The binder in this example covers a surface of a nuclear transport factor 2 family protein from Alphaproteobacteria. The surface is largely helical, edged by loops and a short stretch of strand, and it mixes nonpolar side chains with polar and acidic ones. All structures and binding outcomes here are computed predictions, and none has been measured.

Target sequence: MQSCKLPARHPQLDPHYRRPGIVNAIDALAIVRQYHEVLNAFDVNLVKPLIAPDATYHSPAIGVLAGREAILQSMSTYFAEYPDQHSFDDSMELVAPQVVRSAWRLAATSRSSGKAFRRAGVEHVTLNDQGQILRVEVSDT

Starting binder, a helical miniprotein of 83 residues: ERVLSFEDLVKIYKEVLREGRDEKEDPFELLLEELRKKYGKKAEEEEKRLRERYKRYEGYRAIIKLAYKRALREYREEKKREQ

The starting binder cannot be placed reliably on the target. Each variant changes binder residues in the current lead, the best design so far, and is compared with it.

## Variant 1: E7R/L50P/L66A

The changes fall in the binder's first, third and fourth helices, and the old residues have no defined contacts. For E7R/L50P/L66A, the predicted binding verdict is strongly favorable, and this variant becomes the current lead.

R7 forms a salt bridge with the target's E37 and hydrogen-bonds to it through its backbone. A66 rests against the target's L46, while P50 makes no lasting contact. Reversing a charge beside an acid and trimming a side chain beside a leucine could both help, but their effects cannot be separated.

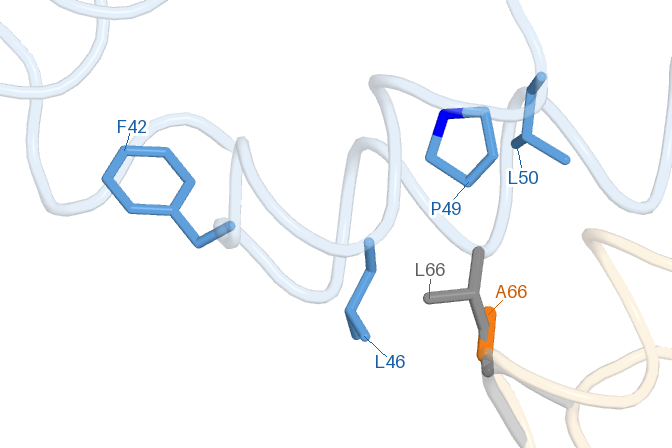
L66A near target F42, L46, P49 and L50, with the old side chain gray, the new one orange and the target's residues blue. The close-ups each come from a single predicted structure, whose polar contacts are dashed; some don't hold up in repeat predictions, and the text doesn't count them.

## Variant 2: R49E/R56K/R73E

In the binder's third helix, R49 pairs with the target's D27, and R56 grazes the target's I22 and Q130. In the fourth, R73 pairs with the target's D43. In this variant, the predicted bond with the target is far weaker than in the current lead.

No reliable pose remains. Two glutamates now replace the partners of aspartates, so repulsion is a likely cause, though no single change can be blamed.

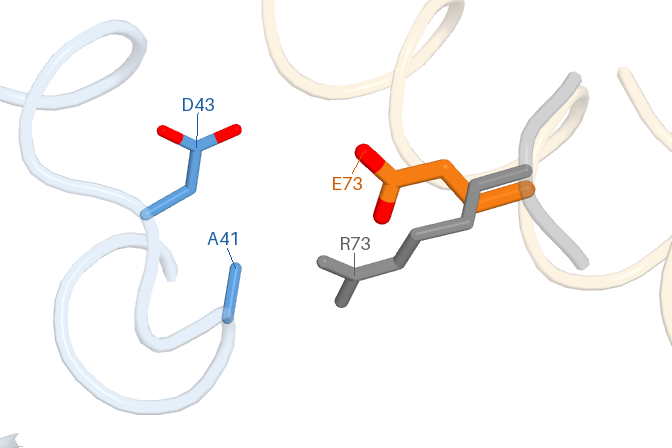
R73E beside target A41 and D43.

## Variant 3: F6Y/R53Y/R56L

The binder's F6, in the first helix, lies against the target's Q34, E37 and V38, with a backbone hydrogen bond to E37. R53, in the third, forms a salt bridge with the target's D27, and R56 is at the fringe. With F6Y/R53Y/R56L, the binder is predicted to bind much less avidly.

Its position becomes uncertain. Tyrosine cannot supply the charge at 53, and the added hydroxyl at 6 may fit poorly, but their shares in the loss are unknown.

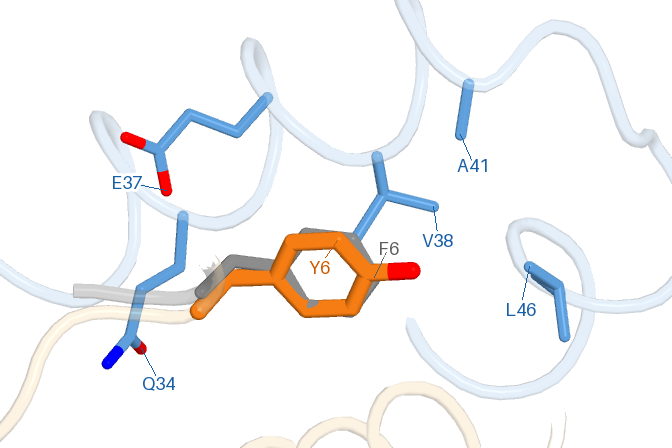
F6Y, laid onto the earlier pose, with target Q34, E37, V38, A41 and L46.

## Variant 4: I63V

I63, in the binder's fourth helix, packs against the target's Q34 and L50. The I63V change sharply decreases the binder's predicted affinity.

Valine touches the same residues, so the contacts alone do not explain the loss. Being one carbon smaller, it may fill the space less completely.

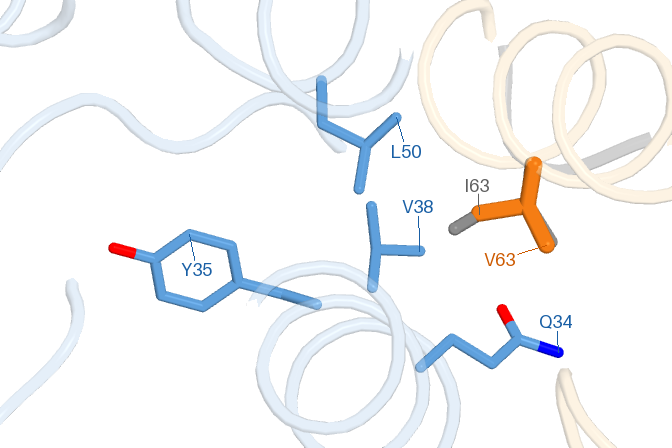
I63V among target Q34, Y35, V38 and L50.

## Variant 5: R53S

The binder's R53 both lies against the target's D27 and pairs with its charge. As far as predicted binding goes, R53S is highly detrimental.

The binder has no dependable placement. This change is made alone, and it suggests that D27 needs a long, positive side chain here.

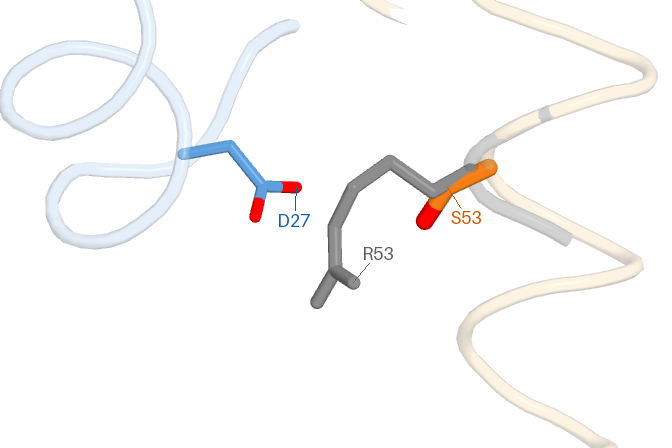
R53S, laid onto the earlier pose, with target D27.

## Variant 6: Y57T

Y57, in the loop before the binder's fourth helix, touches the target's V23, D27 and Q130 and hydrogen-bonds to D27. The call for Y57T is that predicted binding is steeply down.

No convincing pose is found. Threonine has a hydroxyl too, but holds it close to the backbone, probably out of reach of D27.

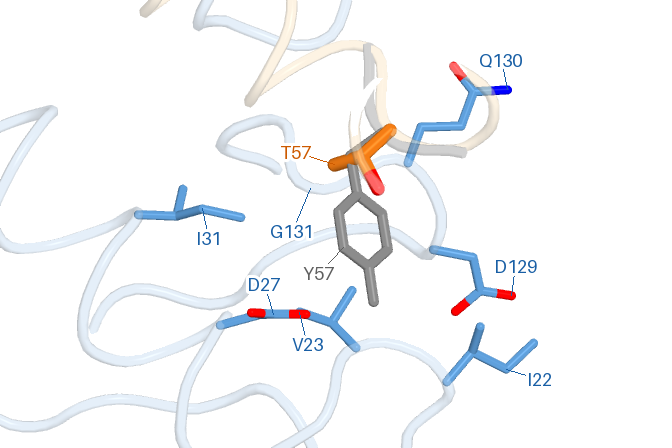
Y57T, laid onto the earlier pose, with target residues including V23, D27, I31 and Q130.

## Variant 7: K55R

K55, in the binder's third helix, makes no persistent contact with the target. For K55R, the computed verdict on binding is favorable, and the change is carried forward.

Arginine makes no lasting contact either, so the interface does not explain the gain. An effect on the binder's own helix is possible.

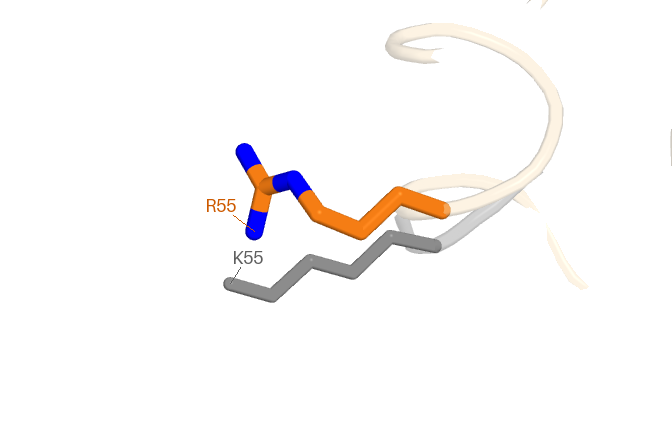
K55R, with no target residue close enough to be drawn.

## Variant 8: R53S

The change is now made alongside K55R, where R53 still forms its salt bridge with the target's D27. In this variant, the modelled bond with the target is far weaker than in the current lead.

Serine only brushes D27, and the binder's R7 loses its salt bridge with the target's E37. The repeated result strengthens the inference that arginine's reach and charge matter at 53.

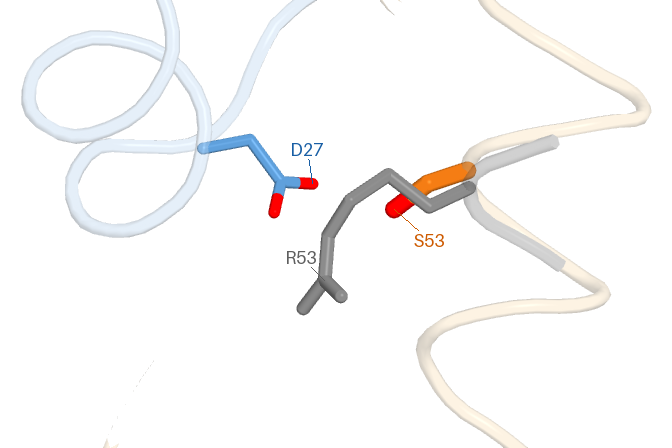
R53S beside target D27.

## Variant 9: E58P

E58 begins the binder's fourth helix. Its backbone hydrogen-bonds to the backbone of the target's Q130, and it packs against the target's Q132. With E58P, the binder is expected to bind much less avidly.

Proline keeps only a glancing contact with Q130. It lacks an amide hydrogen and restricts the backbone, and either property could disrupt the pairing.

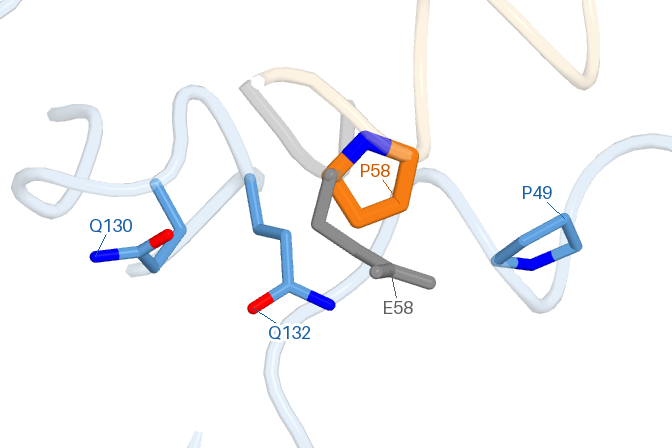
E58P near target P49, Q130 and Q132.

## Variant 10: Y57F/E58A/I63T

The binder's Y57 hydrogen-bonds to the target's D27, E58 meets the target's Q130 and Q132, and I63 sits against the target's Q34 and L50. Together, these changes greatly decrease predicted affinity.

The pose becomes unreliable. The variant removes a hydroxyl, shortens the side chain at 58 and puts a polar group in a packing position, and any of these might be responsible.

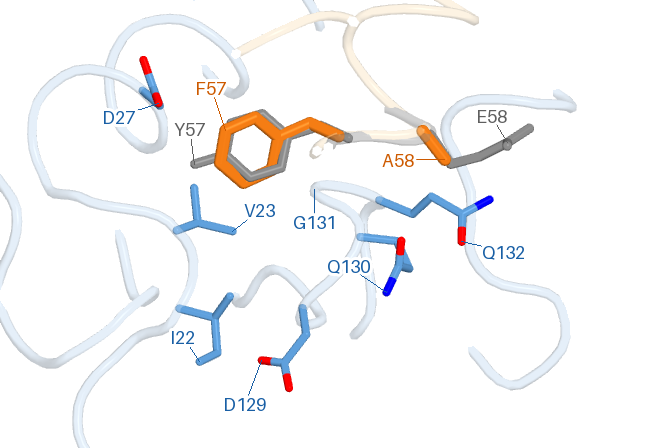
Y57F and E58A, laid onto the earlier pose, with target residues including V23, D27, Q130 and Q132.

## Variant 11: R56F

In the current lead, the binder's R56 hydrogen-bonds to the backbone of the target's I22. For predicted binding, R56F is very detrimental.

The binder cannot be placed with any certainty. A phenyl ring cannot donate that hydrogen bond, and it may suit this polar edge poorly.

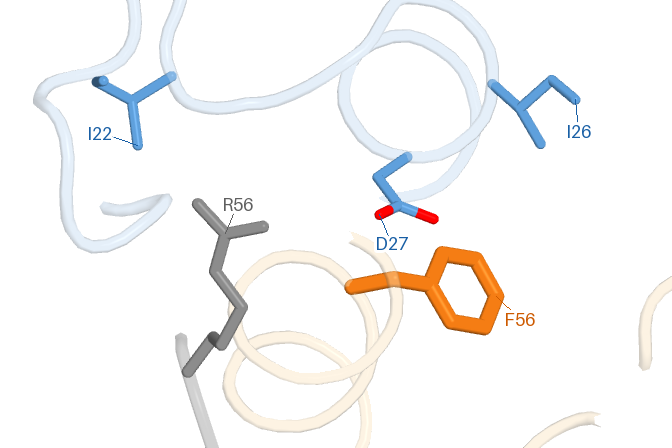
R56F, laid onto the earlier pose, with target I22, I26 and D27.

## Variant 12: I63M

The binder's I63 is the branched side chain against the target's Q34 and L50. The call for I63M is that computed binding is down.

Methionine keeps these neighbors and also reaches the target's V38. However, the binder's A62 loses touch with the target's L50, and R7 loses its salt bridge with the target's E37. Taken with I63V, this suggests that the site favors isoleucine's particular size and shape.

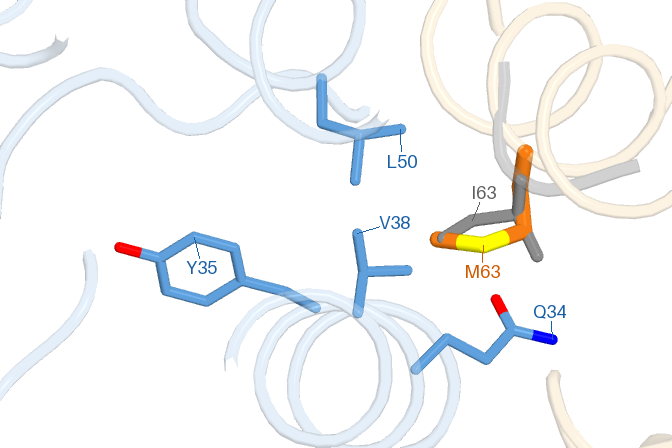
I63M among target Q34, Y35, V38 and L50.

## Variant 13: A62S

A62, in the binder's fourth helix, sets its methyl group against the target's P49 and L50. For A62S, the predicted verdict is strongly unfavorable.

No dependable pose survives. Serine is only slightly larger, but a hydroxyl against nonpolar residues probably gives up water without gaining a partner.

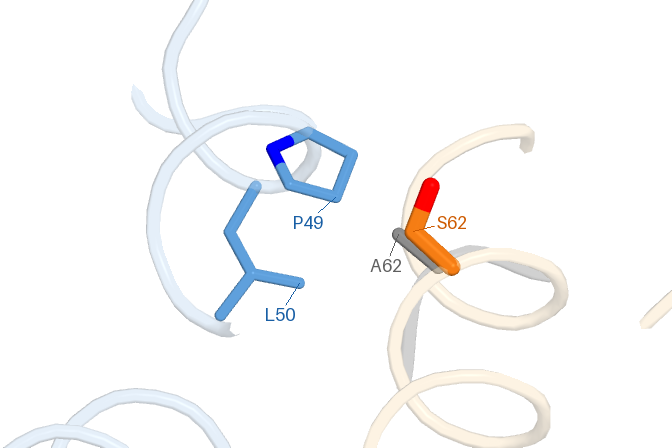
A62S, laid onto the earlier pose, with target P49 and L50.

## Variant 14: E58Q

The binder's E58 pairs backbone to backbone with the target's Q130 and leans on the target's Q132. In the E58Q variant, the predicted bond with the target is far weaker than in the current lead.

The placement is again uncertain. Glutamine could in principle make the same contacts, so they leave the result unexplained. The negative charge may matter, perhaps by stabilizing the start of the helix.

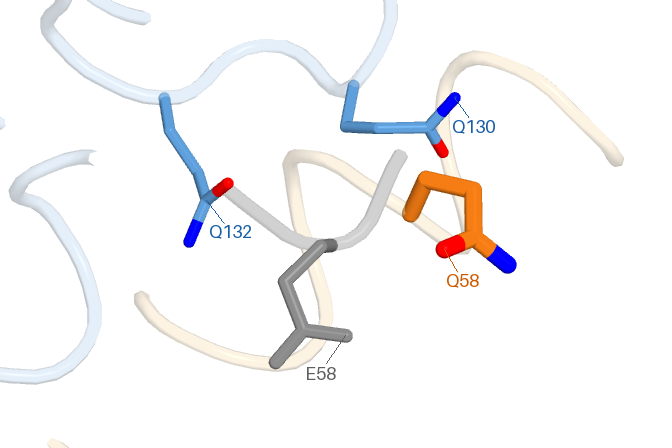
E58Q, laid onto the earlier pose, with target Q130 and Q132.

## Variant 15: R70L

R70, in the binder's fourth helix, lies against the target's A41. With R70L, the binder is predicted to bind more avidly, and this variant becomes the current lead.

Leucine keeps that contact, and a nonpolar side chain probably suits alanine's methyl group better than a charged one. The gain comes even though the binder's R7 loses its salt bridge with the target's E37, so that bridge appears dispensable here.

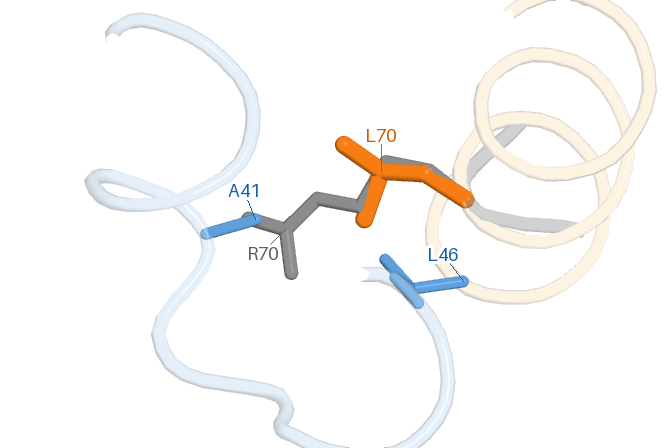
R70L beside target A41 and L46.

## Variant 16: A62P

The binder's A62 sits near the start of its helix, against the target's P49 and L50. The A62P change greatly decreases modelled affinity.

The variant has no reliable pose. Proline is nonpolar, but its ring may crowd the site or distort the helix.

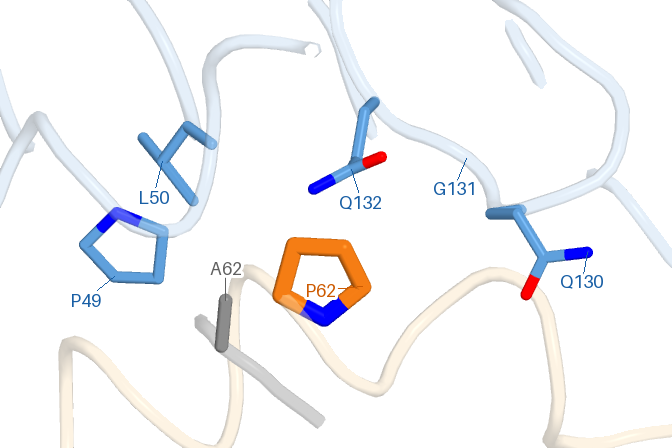
A62P near target P49, L50, Q130, G131 and Q132.

## Variant 17: Y57N

The binder's Y57 covers the target's V23, D27 and Q130 and donates a hydrogen bond to D27. As far as predicted binding goes, Y57N is about neutral, and the current lead is retained.

Asparagine keeps a hydrogen bond to D27 and packs against the target's I31, although the binder's R49 loses its salt bridge with D27. Compared with Y57T, this suggests that a well-placed donor matters more than the ring.

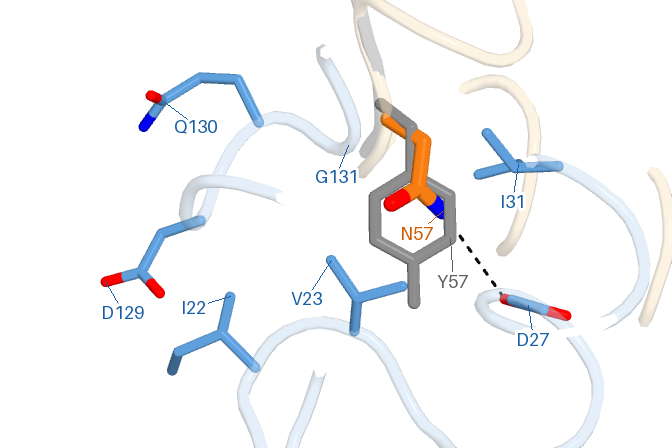
Y57N with target residues including V23, D27, I31 and Q130.

## Variant 18: L4G/R49W/A62V

The backbone of the binder's L4, just before the first helix, hydrogen-bonds to the target's Q34. R49 pairs with the target's D27, and A62 touches the target's P49 and L50. The call for L4G/R49W/A62V is that predicted binding is sharply down.

No trustworthy pose emerges. A looser backbone at 4, a lost charge at 49 and extra bulk at 62 could each contribute.

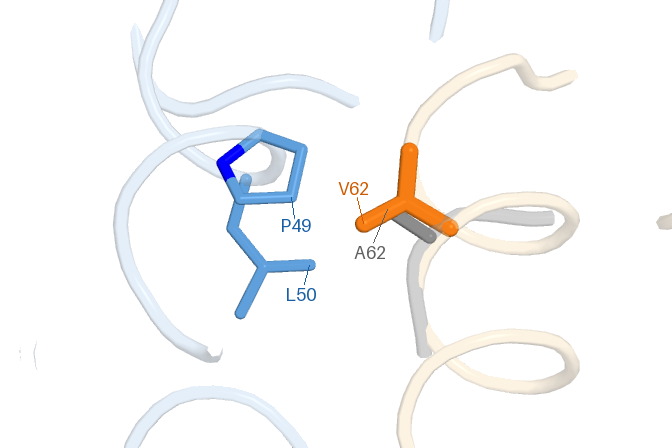
A62V beside target P49 and L50.

## Variant 19: A62F

The binder's A62 fits against the target's P49 and L50. For A62F, the computed binding verdict is strongly unfavorable.

The ring touches P49 and the target's Q132, but not L50. The binder's R49 and Y57 also lose their salt bridge and hydrogen bond to the target's D27. The bulk probably shifts the binder, disturbing contacts some distance away.

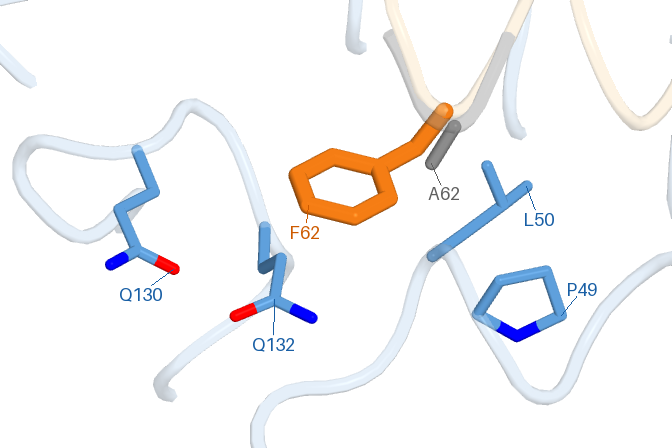
A62F near target P49, L50, Q130 and Q132, with the old binder laid onto the new pose.

## The resulting design

The best design carries E7R/L50P/K55R/L66A/R70L. It is predicted to bind far better than the starting binder, and its modelled interface is well defined.

Final sequence: ERVLSFRDLVKIYKEVLREGRDEKEDPFELLLEELRKKYGKKAEEEEKRPRERYRRYEGYRAIIKAAYKLALREYREEKKREQ

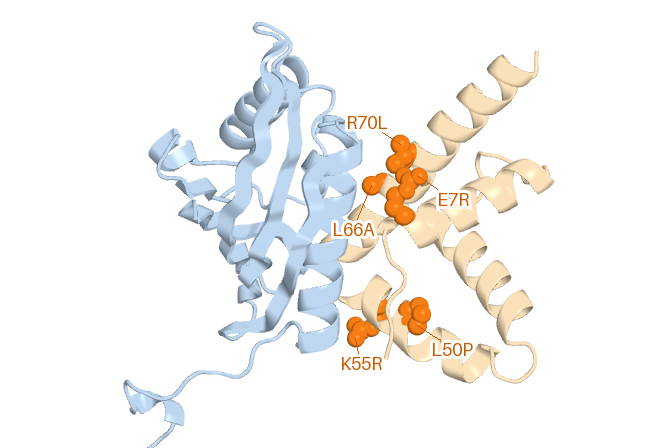
The final complex, with the target pale blue, the binder pale orange and the side chains that differ from the start as orange spheres.

## What this target wants

Around the target's D27, the predictions favor positive charge and hydrogen-bond donors. The binder's R53 has the clearest support, joined by R49 and by tyrosine or asparagine at 57. R73 similarly complements the target's D43. Nearby, the predictions prefer arginine to phenylalanine at binder position 56, and glutamate at 58, where the backbones of E58 and G59 pair with the target's Q130.

Along the binder's fourth helix, they favor closely fitted nonpolar side chains: A62 against the target's P49 and L50, I63 against Q34 and L50, and L70 against A41. A66 against the target's L46 belongs to this face, though it is never tested alone. The same caveat applies to the binder's L4, F6 and R7, which meet the target around Q34 and E37.

The predictions argue against acids facing the target's aspartates, short side chains at binder position 53, and proline at 58 or 62. They also disfavor added bulk or polarity at 62, and either shortening or lengthening the side chain at 63.